Student: The target is a HEPN domain-containing protein from Weeksellaceae.

Target sequence: MAINNYEDKSDKTHASAVLLNKNNHYNSSIHCYYYSCFQLLKHFLIEVCNYTEQELNDKTKDKDSHNTIITLAKKYFIENGINSTTLFSCLMLVKKHRITADYKQKFVQKSEVEDVEKKTLYFINDIKKRL

Starting minibinder: MSLEEFLKFLKKEAEKSEGKNELLGELLKDLISQAEENIKLIEELKEKNAKKGKLTDEQIEQFAEEEYELFVNEYEDFLEDVKEEEAEEKKKKQ

Co-folded model of the target and the binder:
């Protein structure tokens, strides 16, 4: 059975977000910050929560795959008695910024990227500690 | 107010925004999707607890209340973002 690559993909996506940020490509940077969180969360579901990739695919085929994945992760936290409110509040904010970047006419500002970067680091560091 | 009642409110707000504000519409669509998933999770936890799950009824209700507060706070943030965008568009017309 192949080992999943989502943690490695998440690390590379995060490195891309940092590079885009340094080059003032703020809209693209926010997309990559968010996707790095999402890819890490898929890794967490497989490695810590013992889902198979097929199980995740089956659960998401008729639904919003992002929100289903997020909810499956919340389920792990509540079932193990771990408070998750702050952690997933960070992810919801990063996701809001991604949606805003797609649908707001004005370009994303540096201060918005800085906030996303902080919350992304908080999320990634917390999830990685639980690996 | 419960998350189920809040979801009904969000759906009404999404209908009002249709064709009028694309940003608010997309934010509400995502929040509605998240709320629907959360309600299903809470129902699942209650069913498992009835079959001698590890969680107490109090733990499930605390989770539900914390999630409700999170969704209300996110909605209020959406309204602030939209208010700022509408003010900017009014400046351009004037």
């Amino acid at each position: 059975m192949a080992i999943n690559n989502y943690e490695d993909k998440s690390d590379k996506t995060h490195a891309s977000a940092v590079l885009l940020n340094k080059n003032n490509h703020y809209n693209s940077s926010i997309h990559c910050y968010y996707y790095s969180c999402f890819q890490l969360l898929k890794h967490f579901l497989i490695e810590v929560c013992n889902y198979t990739e097929q199980e995740l695919n089956d659960k998401t085929k008729d639904k919003d795959s992002h929100n289903t994945i997020i909810t499956l992760a919340k389920k792990y936290f509540i079932e193990n008695g771990i408070n998750s409110t702050t952690l997933f509040s960070c992810l919801m904010l990063v996701k809001k910024h991604r949606i805003t970047a797609d649908y707001k006419q004005k370009f994303v500002q540096k201060s918005e990227v800085e906030d996303v970067e902080k919350k992304t680091l908080y999320f990634i560091n917390d999830i990685k500690k639980r690996l | 107010m419960s998350l189920e009642e809040f979801l009904k409110f969000l759906k009404k707000e999404a209908e009002k925004s249709e064709g009028k504000n694309e940003l608010l519409g997309e934010l509400l669509k995502d929040l509605i999707s998240q709320a629907e998933e959360n309600i299903k999770l809470i129902e699942e936890l209650k069913e498992k607890n009835a079959k001698k799950g590890k969680l107490t009824d109090e733990q499930i209700e605390q989770f539900a209340e914390e999630e409700y507060e999170l969704f209300v706070n996110e909605y209020e943030d959406f309204l602030e973002d939209v208010k700022e965008e509408e003010a900017e568009e009014k400046k351009k017309k004037q």

Tutor: Every structure and binding outcome here is a computed prediction, not a measurement.

Student: In the first trial, do the binder edits Asn38Tyr and Leu41Ile undermine what the starting design does well?

Tutor: Yes, predicted binding suffers severely, and no reliable bound structure emerges. Leu41 originally rests against target Thr71, Lys74 and Lys75, while Asn38 grazes Lys74. A bulky ring beside a differently branched side chain may not fit there. The start remains the incumbent, the best design so far and the base for new edits.

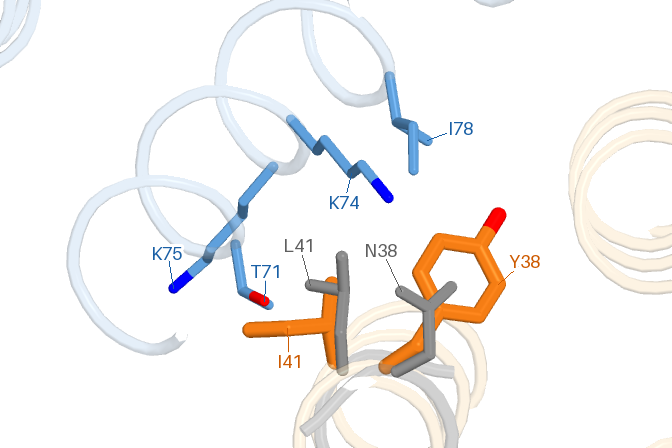
Leu41Ile and Asn38Tyr near target Thr71, Lys74 and Lys75, with old side chains gray, new ones orange and target residues blue. Only one of the repeated predictions is pictured each time, with dashes for its possible hydrogen bonds; some don't hold up in repeat predictions, and the text doesn't count them.

Student: Is the variant with Asp30Ser, Leu70Ile and Glu85Gln tighter or looser than the incumbent?

Tutor: Looser, by prediction. Asp30 forms a salt bridge with target Lys95, hydrogen-bonds to Asn67 and touches Ile99; the short, neutral serine hardly reaches them, which may explain the loss. Binder position 70 also trades target Ser89 for Thr85, while position 85 stays peripheral.

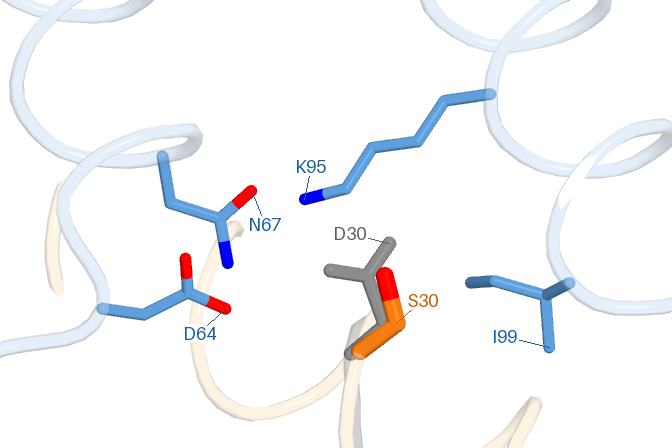
Asp30Ser near target Asp64, Asn67, Lys95 and Ile99.

Student: How do Glu67Gln and Glu74Ile look for binding?

Tutor: Promising: predicted binding improves, and this becomes the incumbent. Gln67 replaces a salt bridge to target Lys74 with a hydrogen bond. Binder Ile74 keeps the contact with target Met92 and adds Leu93. That hydrophobic patch plausibly suits isoleucine better than a carboxylate, which is costly to bury, though either edit could be responsible.

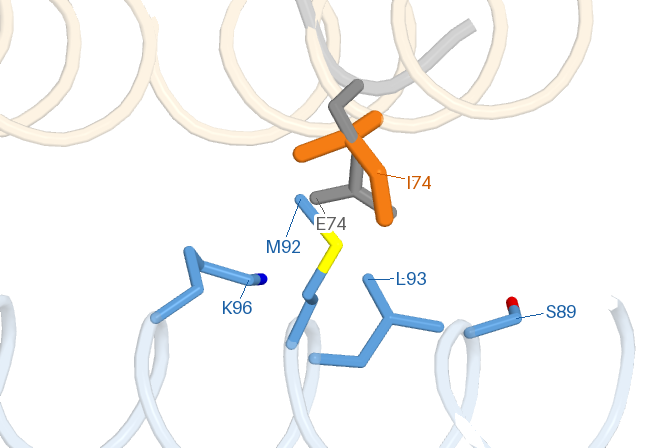
Glu74Ile near target Ser89, Met92, Leu93 and Lys96.

Student: Are Glu26Met and Leu27Asp bad news for binding?

Tutor: Yes, predicted binding weakens. Met26 still touches target Tyr103 but loses glutamate's hydrogen bond to it. Leu27 lies against target Lys96 and Ile99, which aspartate scarcely reaches. A short, charged group seems a poor replacement for that nonpolar packing.

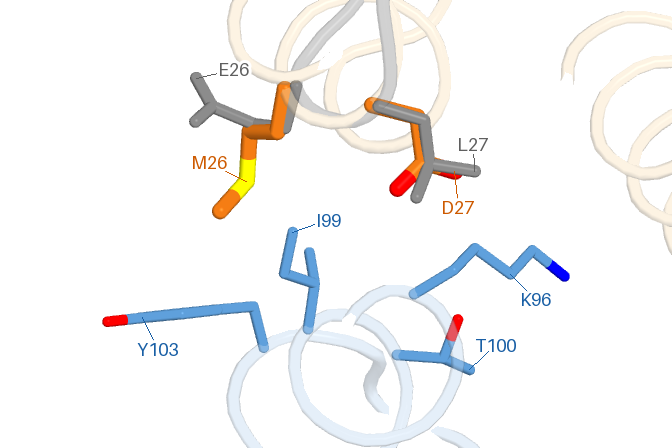
Leu27Asp and Glu26Met near target Lys96, Ile99 and Tyr103.

Student: How does binding shift, if at all, with Glu26Asn and Leu27Met?

Tutor: It shifts downward in the model. Met27 preserves the contacts with target Lys96 and Ile99, but Asn26 lets go of target Tyr103. The cost could lie in asparagine's shorter reach or in methionine's greater flexibility.

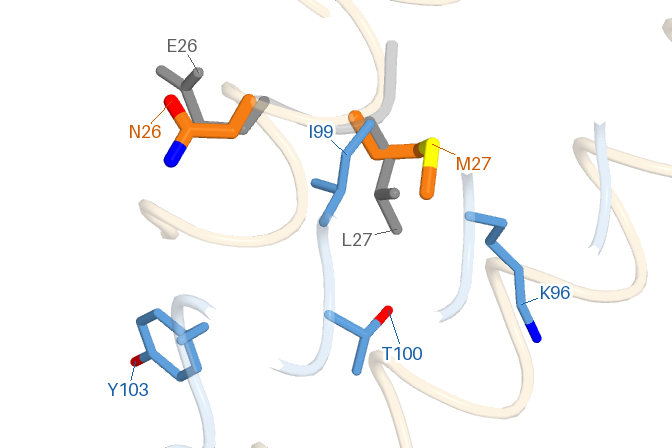
Leu27Met and Glu26Asn near target Lys96, Ile99 and Tyr103.

Student: Do Glu26Met and Glu44Arg undermine the incumbent?

Tutor: Yes, predicted binding falls steeply, and the binder docks differently. Glu26's hydrogen bond to target Tyr103 and Glu44's salt bridge to target Lys75 both vanish, and neither replacement finds a steady partner. Arginine might seem suited to the nearby target Glu79, but repulsion from Lys75 may outweigh that.

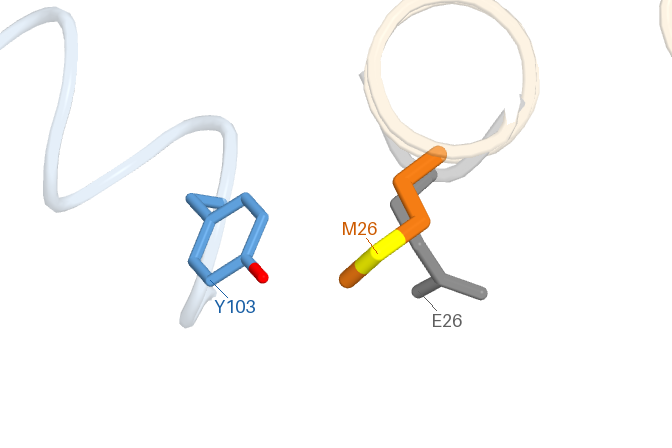
Glu26Met and target Tyr103 in an overlay of the two binders.

Student: Do Tyr68Leu and Glu85Tyr make a tighter or looser binder?

Tutor: Neither; predicted affinity about matches the incumbent, which stays. Binder position 68 has no lasting target contact either way. Tyr85 adds target Tyr103 to the existing Lys104 contact, but binder Glu26 loses its hydrogen bond to Tyr103, so gains and losses may cancel.

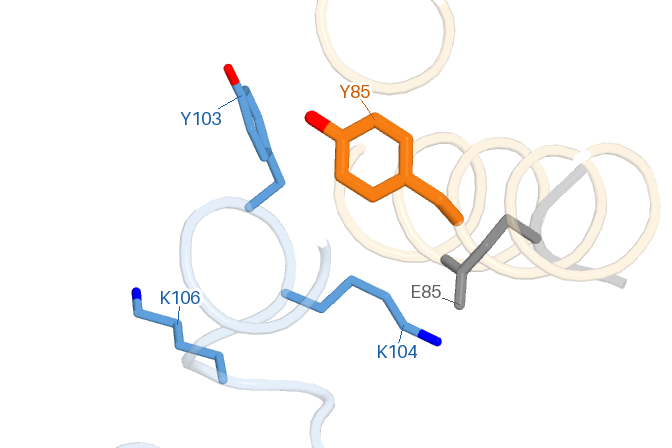
Glu85Tyr near target Tyr103, Lys104 and Lys106.

Student: How do Leu55Glu, Ile74Leu and Phe78Trp look?

Tutor: Very poor; modelled binding deteriorates sharply. Glu55 gives up a light touch on target Ile78 and Glu79, where its negative charge may be unwelcome. Leu74 keeps target Leu93 but loses Met92, suggesting that shape matters even between isomers. Trp78 meets target Lys96 as phenylalanine does. The blame cannot be divided among them.

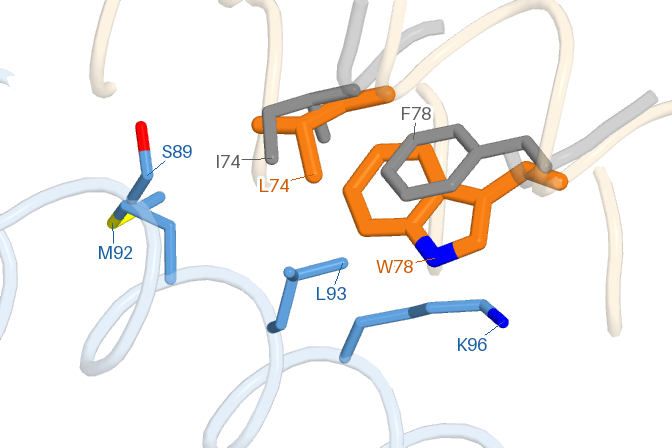
Ile74Leu and Phe78Trp near target Met92, Leu93 and Lys96.

Student: Are Asp30Glu and Phe63Ile bad news?

Tutor: Yes, very bad for predicted binding. The direct contacts hardly explain it: Glu30 still pairs with target Lys95 and Asn67, though a backbone hydrogen bond goes, and Ile63 still touches target Ile78. Hydrogen bonds to target Thr68, Asn83 and Tyr103 disappear elsewhere, hinting at a subtly disturbed fit.

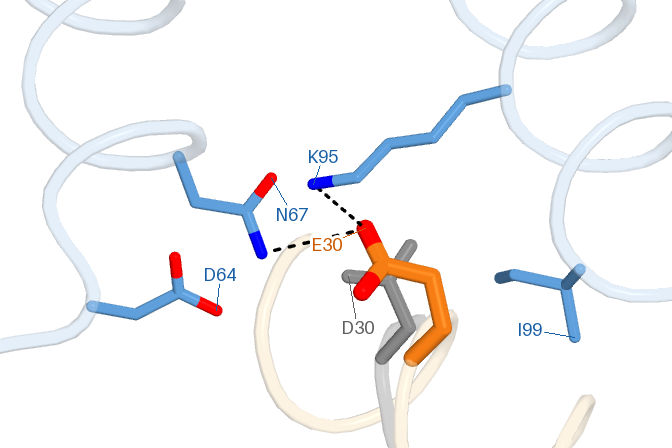
Asp30Glu near target Asp64, Asn67, Lys95 and Ile99.

Student: Does binding shift with Leu23Tyr and Phe71Gln?

Tutor: Not appreciably in the prediction, so the incumbent stays. Tyr23 keeps leucine's contacts with target Thr100 and Lys104, adding a hydrogen bond to Thr100 and packing against Tyr103. Perhaps offsetting that, Gln71 leaves target Met92, and binder Leu27 loses target Lys96 and Ile99.

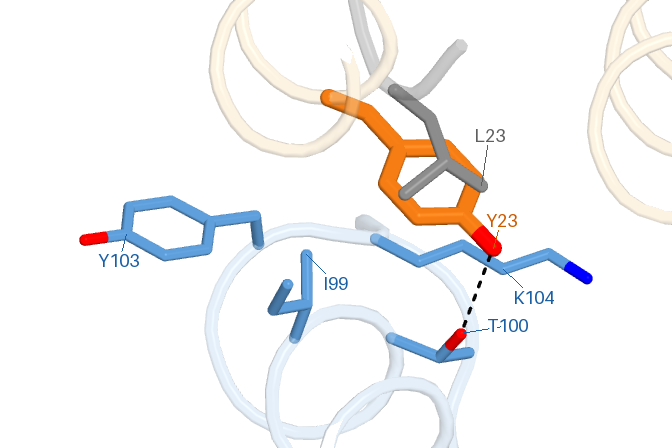
Leu23Tyr near target Thr100, Tyr103 and Lys104.

Student: Do Glu37Leu and Glu85Tyr undermine what already works?

Tutor: No, they build on it: predicted binding improves, and both enter the incumbent. Leu37 gives up a hydrogen bond to target Thr68 and settles against Asn67 and Thr71, perhaps covering that uncharged surface more cheaply than glutamate. Tyr85 again adds target Tyr103. Its neutral showing alongside Tyr68Leu points toward leucine as the cause, but neither edit is tested alone.

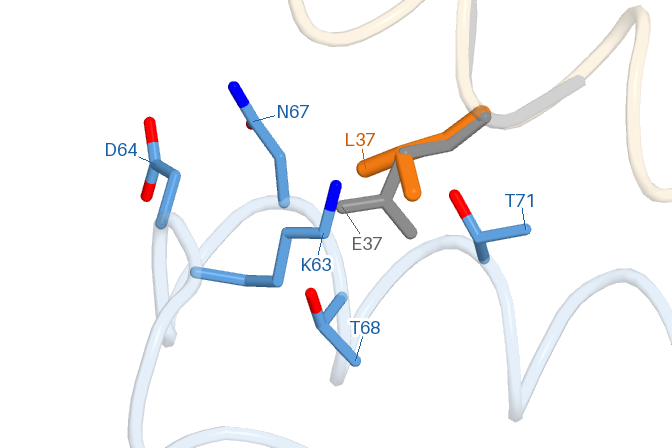
Glu37Leu near target Asn67, Thr68 and Thr71.

Student: Relative to this incumbent, is Asp30Asn with Phe63Tyr tighter or looser?

Tutor: Far looser by prediction, with no trustworthy docking to inspect. Asparagine keeps aspartate's size but removes the charge that pairs with target Lys95. Tyrosine adds a hydroxyl where Phe63 meets the nonpolar target Ile78. Either could plausibly do the damage.

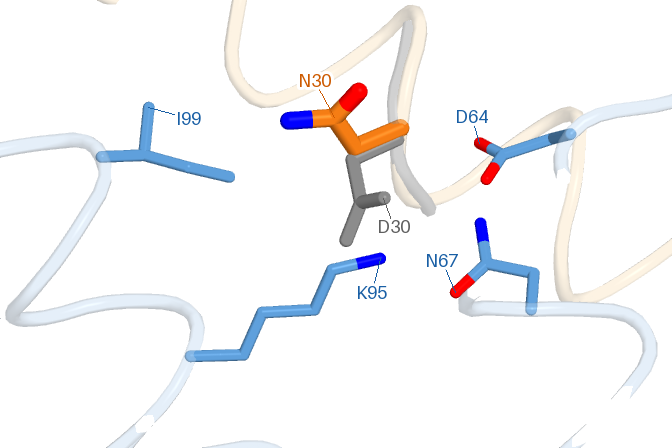
Asp30Asn in an overlay with target Asp64, Asn67, Lys95 and Ile99.

Student: How does Asp30Asn look when paired with Phe78Tyr?

Tutor: Poor; computed binding deteriorates greatly, and the binder sits differently. Asn30 leaves target Lys95 and Asn67, Tyr78 leaves target Lys96, and both hydrogen-bond to target Asp102 instead. Every variant replacing Asp30 fares worse, suggesting that both its charge and its length matter, although other edits always come along.

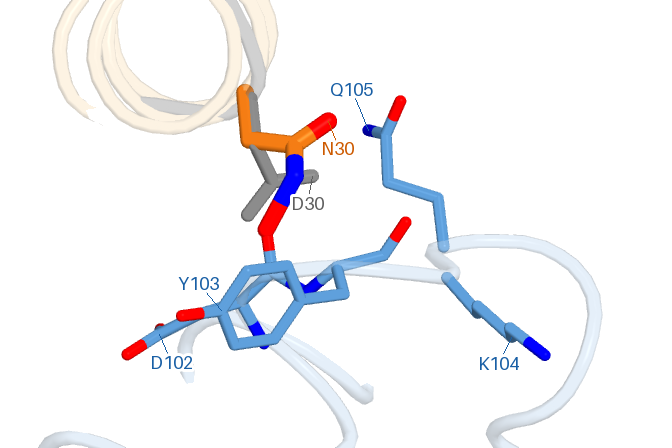
Asp30Asn in an overlay with target Asp102, Tyr103, Lys104 and Gln105.

Student: Are Gln34Asn and Gln59Ala bad news?

Tutor: Neither good nor bad for predicted binding, and they are not kept. The shorter Asn34 retains target Asn67 but loses Met92, while binder position 59 only brushes target Ile78 either way. Gln34's extra reach appears dispensable.

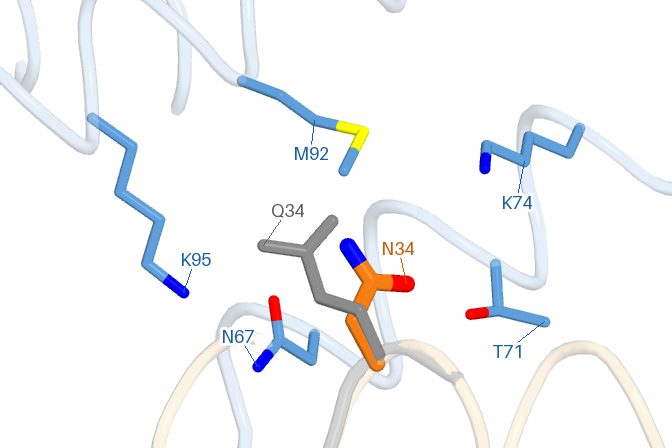
Gln34Asn near target Asn67, Thr71 and Met92.

Student: Which way, if any, does binding shift with Leu37Phe, Leu70Phe and Glu88Ala?

Tutor: Steeply downward, the model says. Phe37 spreads beyond target Asn67 and Thr71 onto Lys63, Asp64 and Thr68, and Phe70 adds target Phe88. Binder position 88 has no steady partner either way. Meanwhile binder Glu66 loses its hydrogen bond to target Asn83, and binder Phe71 loses target Met92. The rings may prop the surfaces apart even as they touch more residues.

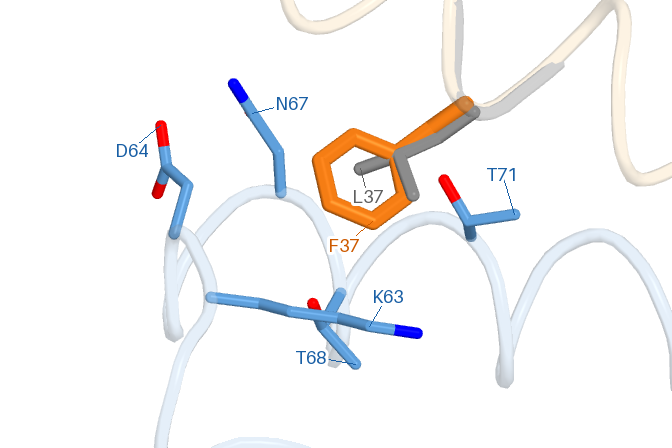
Leu37Phe near target Lys63, Asp64, Asn67, Thr68 and Thr71.

Student: Do Leu45Gln, Phe78Gln and Glu88Ala undermine the incumbent?

Tutor: Yes, predicted binding is far weaker, and the binder cannot be placed with confidence. In the incumbent, Leu45 covers target Ile78, Phe78 lies along target Lys96, and Glu88 has no regular partner. Making the cover over target Ile78 polar is one possible cause, but no dependable structure confirms it.

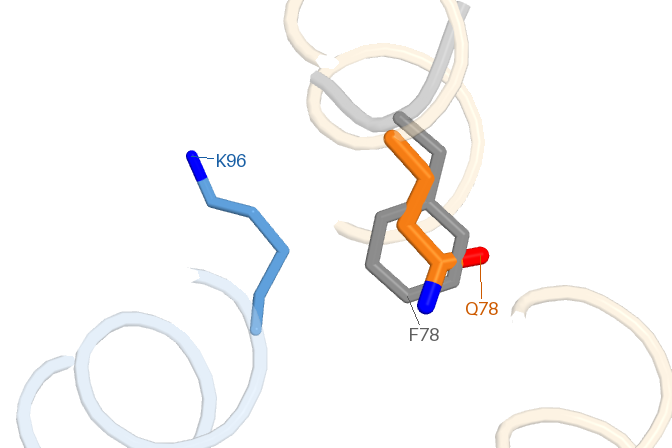
Phe78Gln in an overlay with target Lys96.

Student: Is the variant with Lys40Glu, Asp77Ala and Phe78Ala tighter or looser?

Tutor: Tighter, as modelled, and it becomes the incumbent. Binder position 40 makes no steady contact before or after. Ala77 gives up target Leu93 and a salt bridge to Lys96, but rests against that lysine, which Ala78 only skims. Elsewhere, binder Asp81 and Glu22 gain hydrogen bonds to target Thr100 and Tyr103, respectively. Smaller side chains may let the helix settle better, though no edit is isolated. The Phe78 ring is evidently unnecessary in this combination.

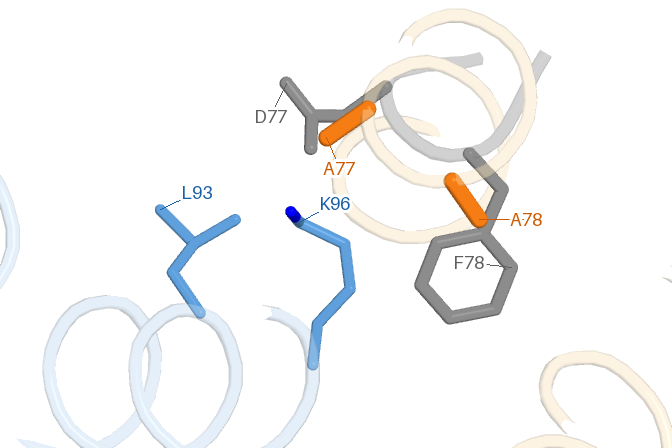
Asp77Ala and Phe78Ala near target Leu93 and Lys96.

Student: How do Leu37Met and Lys92Arg look?

Tutor: Unremarkable, with predicted binding about unchanged, so neither is kept. Met37 adds target Thr68 to leucine's contacts. Arg92 keeps a hydrogen bond to target Gln105, adding packing and a bond to its backbone. The cost of ordering long, flexible side chains may absorb the gain.

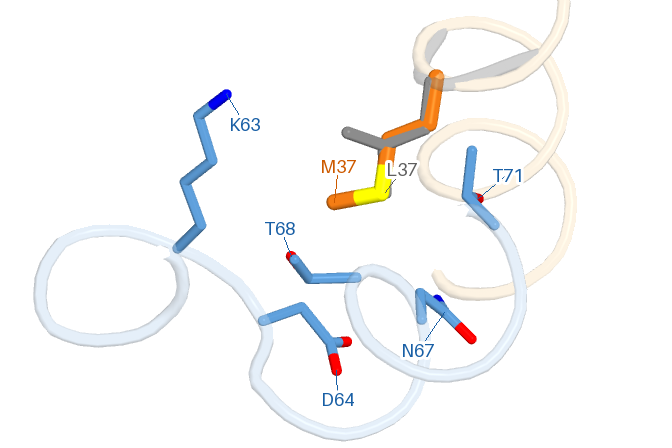
Leu37Met near target Asn67, Thr68 and Thr71.

Student: Are Leu37Ile and Leu45Phe bad news?

Tutor: No, nor good: expected affinity is similar, and the incumbent stands. Ile37 also adds target Thr68, and Phe45 extends from target Ile78 onto Lys75 and Glu79, while binder Leu41 loses target Lys74. Both sites seem to tolerate some variety in hydrophobic shape.

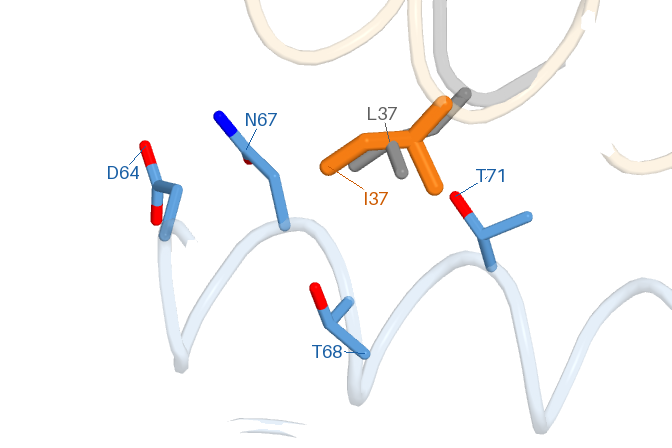
Leu37Ile near target Asn67, Thr68 and Thr71.

Student: Which design is best overall?

Tutor: The one carrying Glu37Leu, Lys40Glu, Glu67Gln, Glu74Ile, Asp77Ala, Phe78Ala and Glu85Tyr. Its predicted binding is far better than the start's, and its interface is modelled with confidence.

Final sequence: MSLEEFLKFLKKEAEKSEGKNELLGELLKDLISQAELNIELIEELKEKNAKKGKLTDEQIEQFAEEQYELFVNIYEAALEDVKEYEAEEKKKKQ

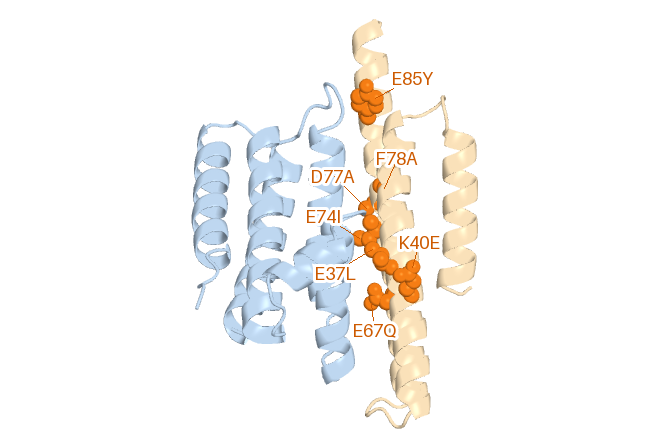
The final complex, with the target pale blue, the binder pale orange and side chains that differ from the start as orange spheres.

Student: What does this target want from a binder?

Tutor: The predictions favor an interface carried by the binder's second and third helices, with mostly mid-sized hydrophobic side chains. Binder Leu27 meets target Ile99, Leu37 and Leu41 meet target Thr71, and Leu70 and Ile74 meet target Met92. Binder Leu45, Leu55 and Phe63 gather around target Ile78. Methionine or isoleucine also serves at binder position 37.

Among polar contacts, they favor keeping binder Asp30 against target Lys95 and Asn67, Glu44 against target Lys75, and Gln67 against target Lys74, as well as retaining binder Glu26. The best design also has small side chains at binder positions 77 and 78, beside target Lys96, and a tyrosine at 85 against target Tyr103.

Because the edits come in groups, these preferences are inferences. With that caution, the predictions argue against replacing Asp30, reversing the charge of Glu44, making binder positions 27, 45 or 55 polar, or putting rings at both 37 and 70. They favor side chains that fit without disturbing their neighbors over those that simply touch more of the target.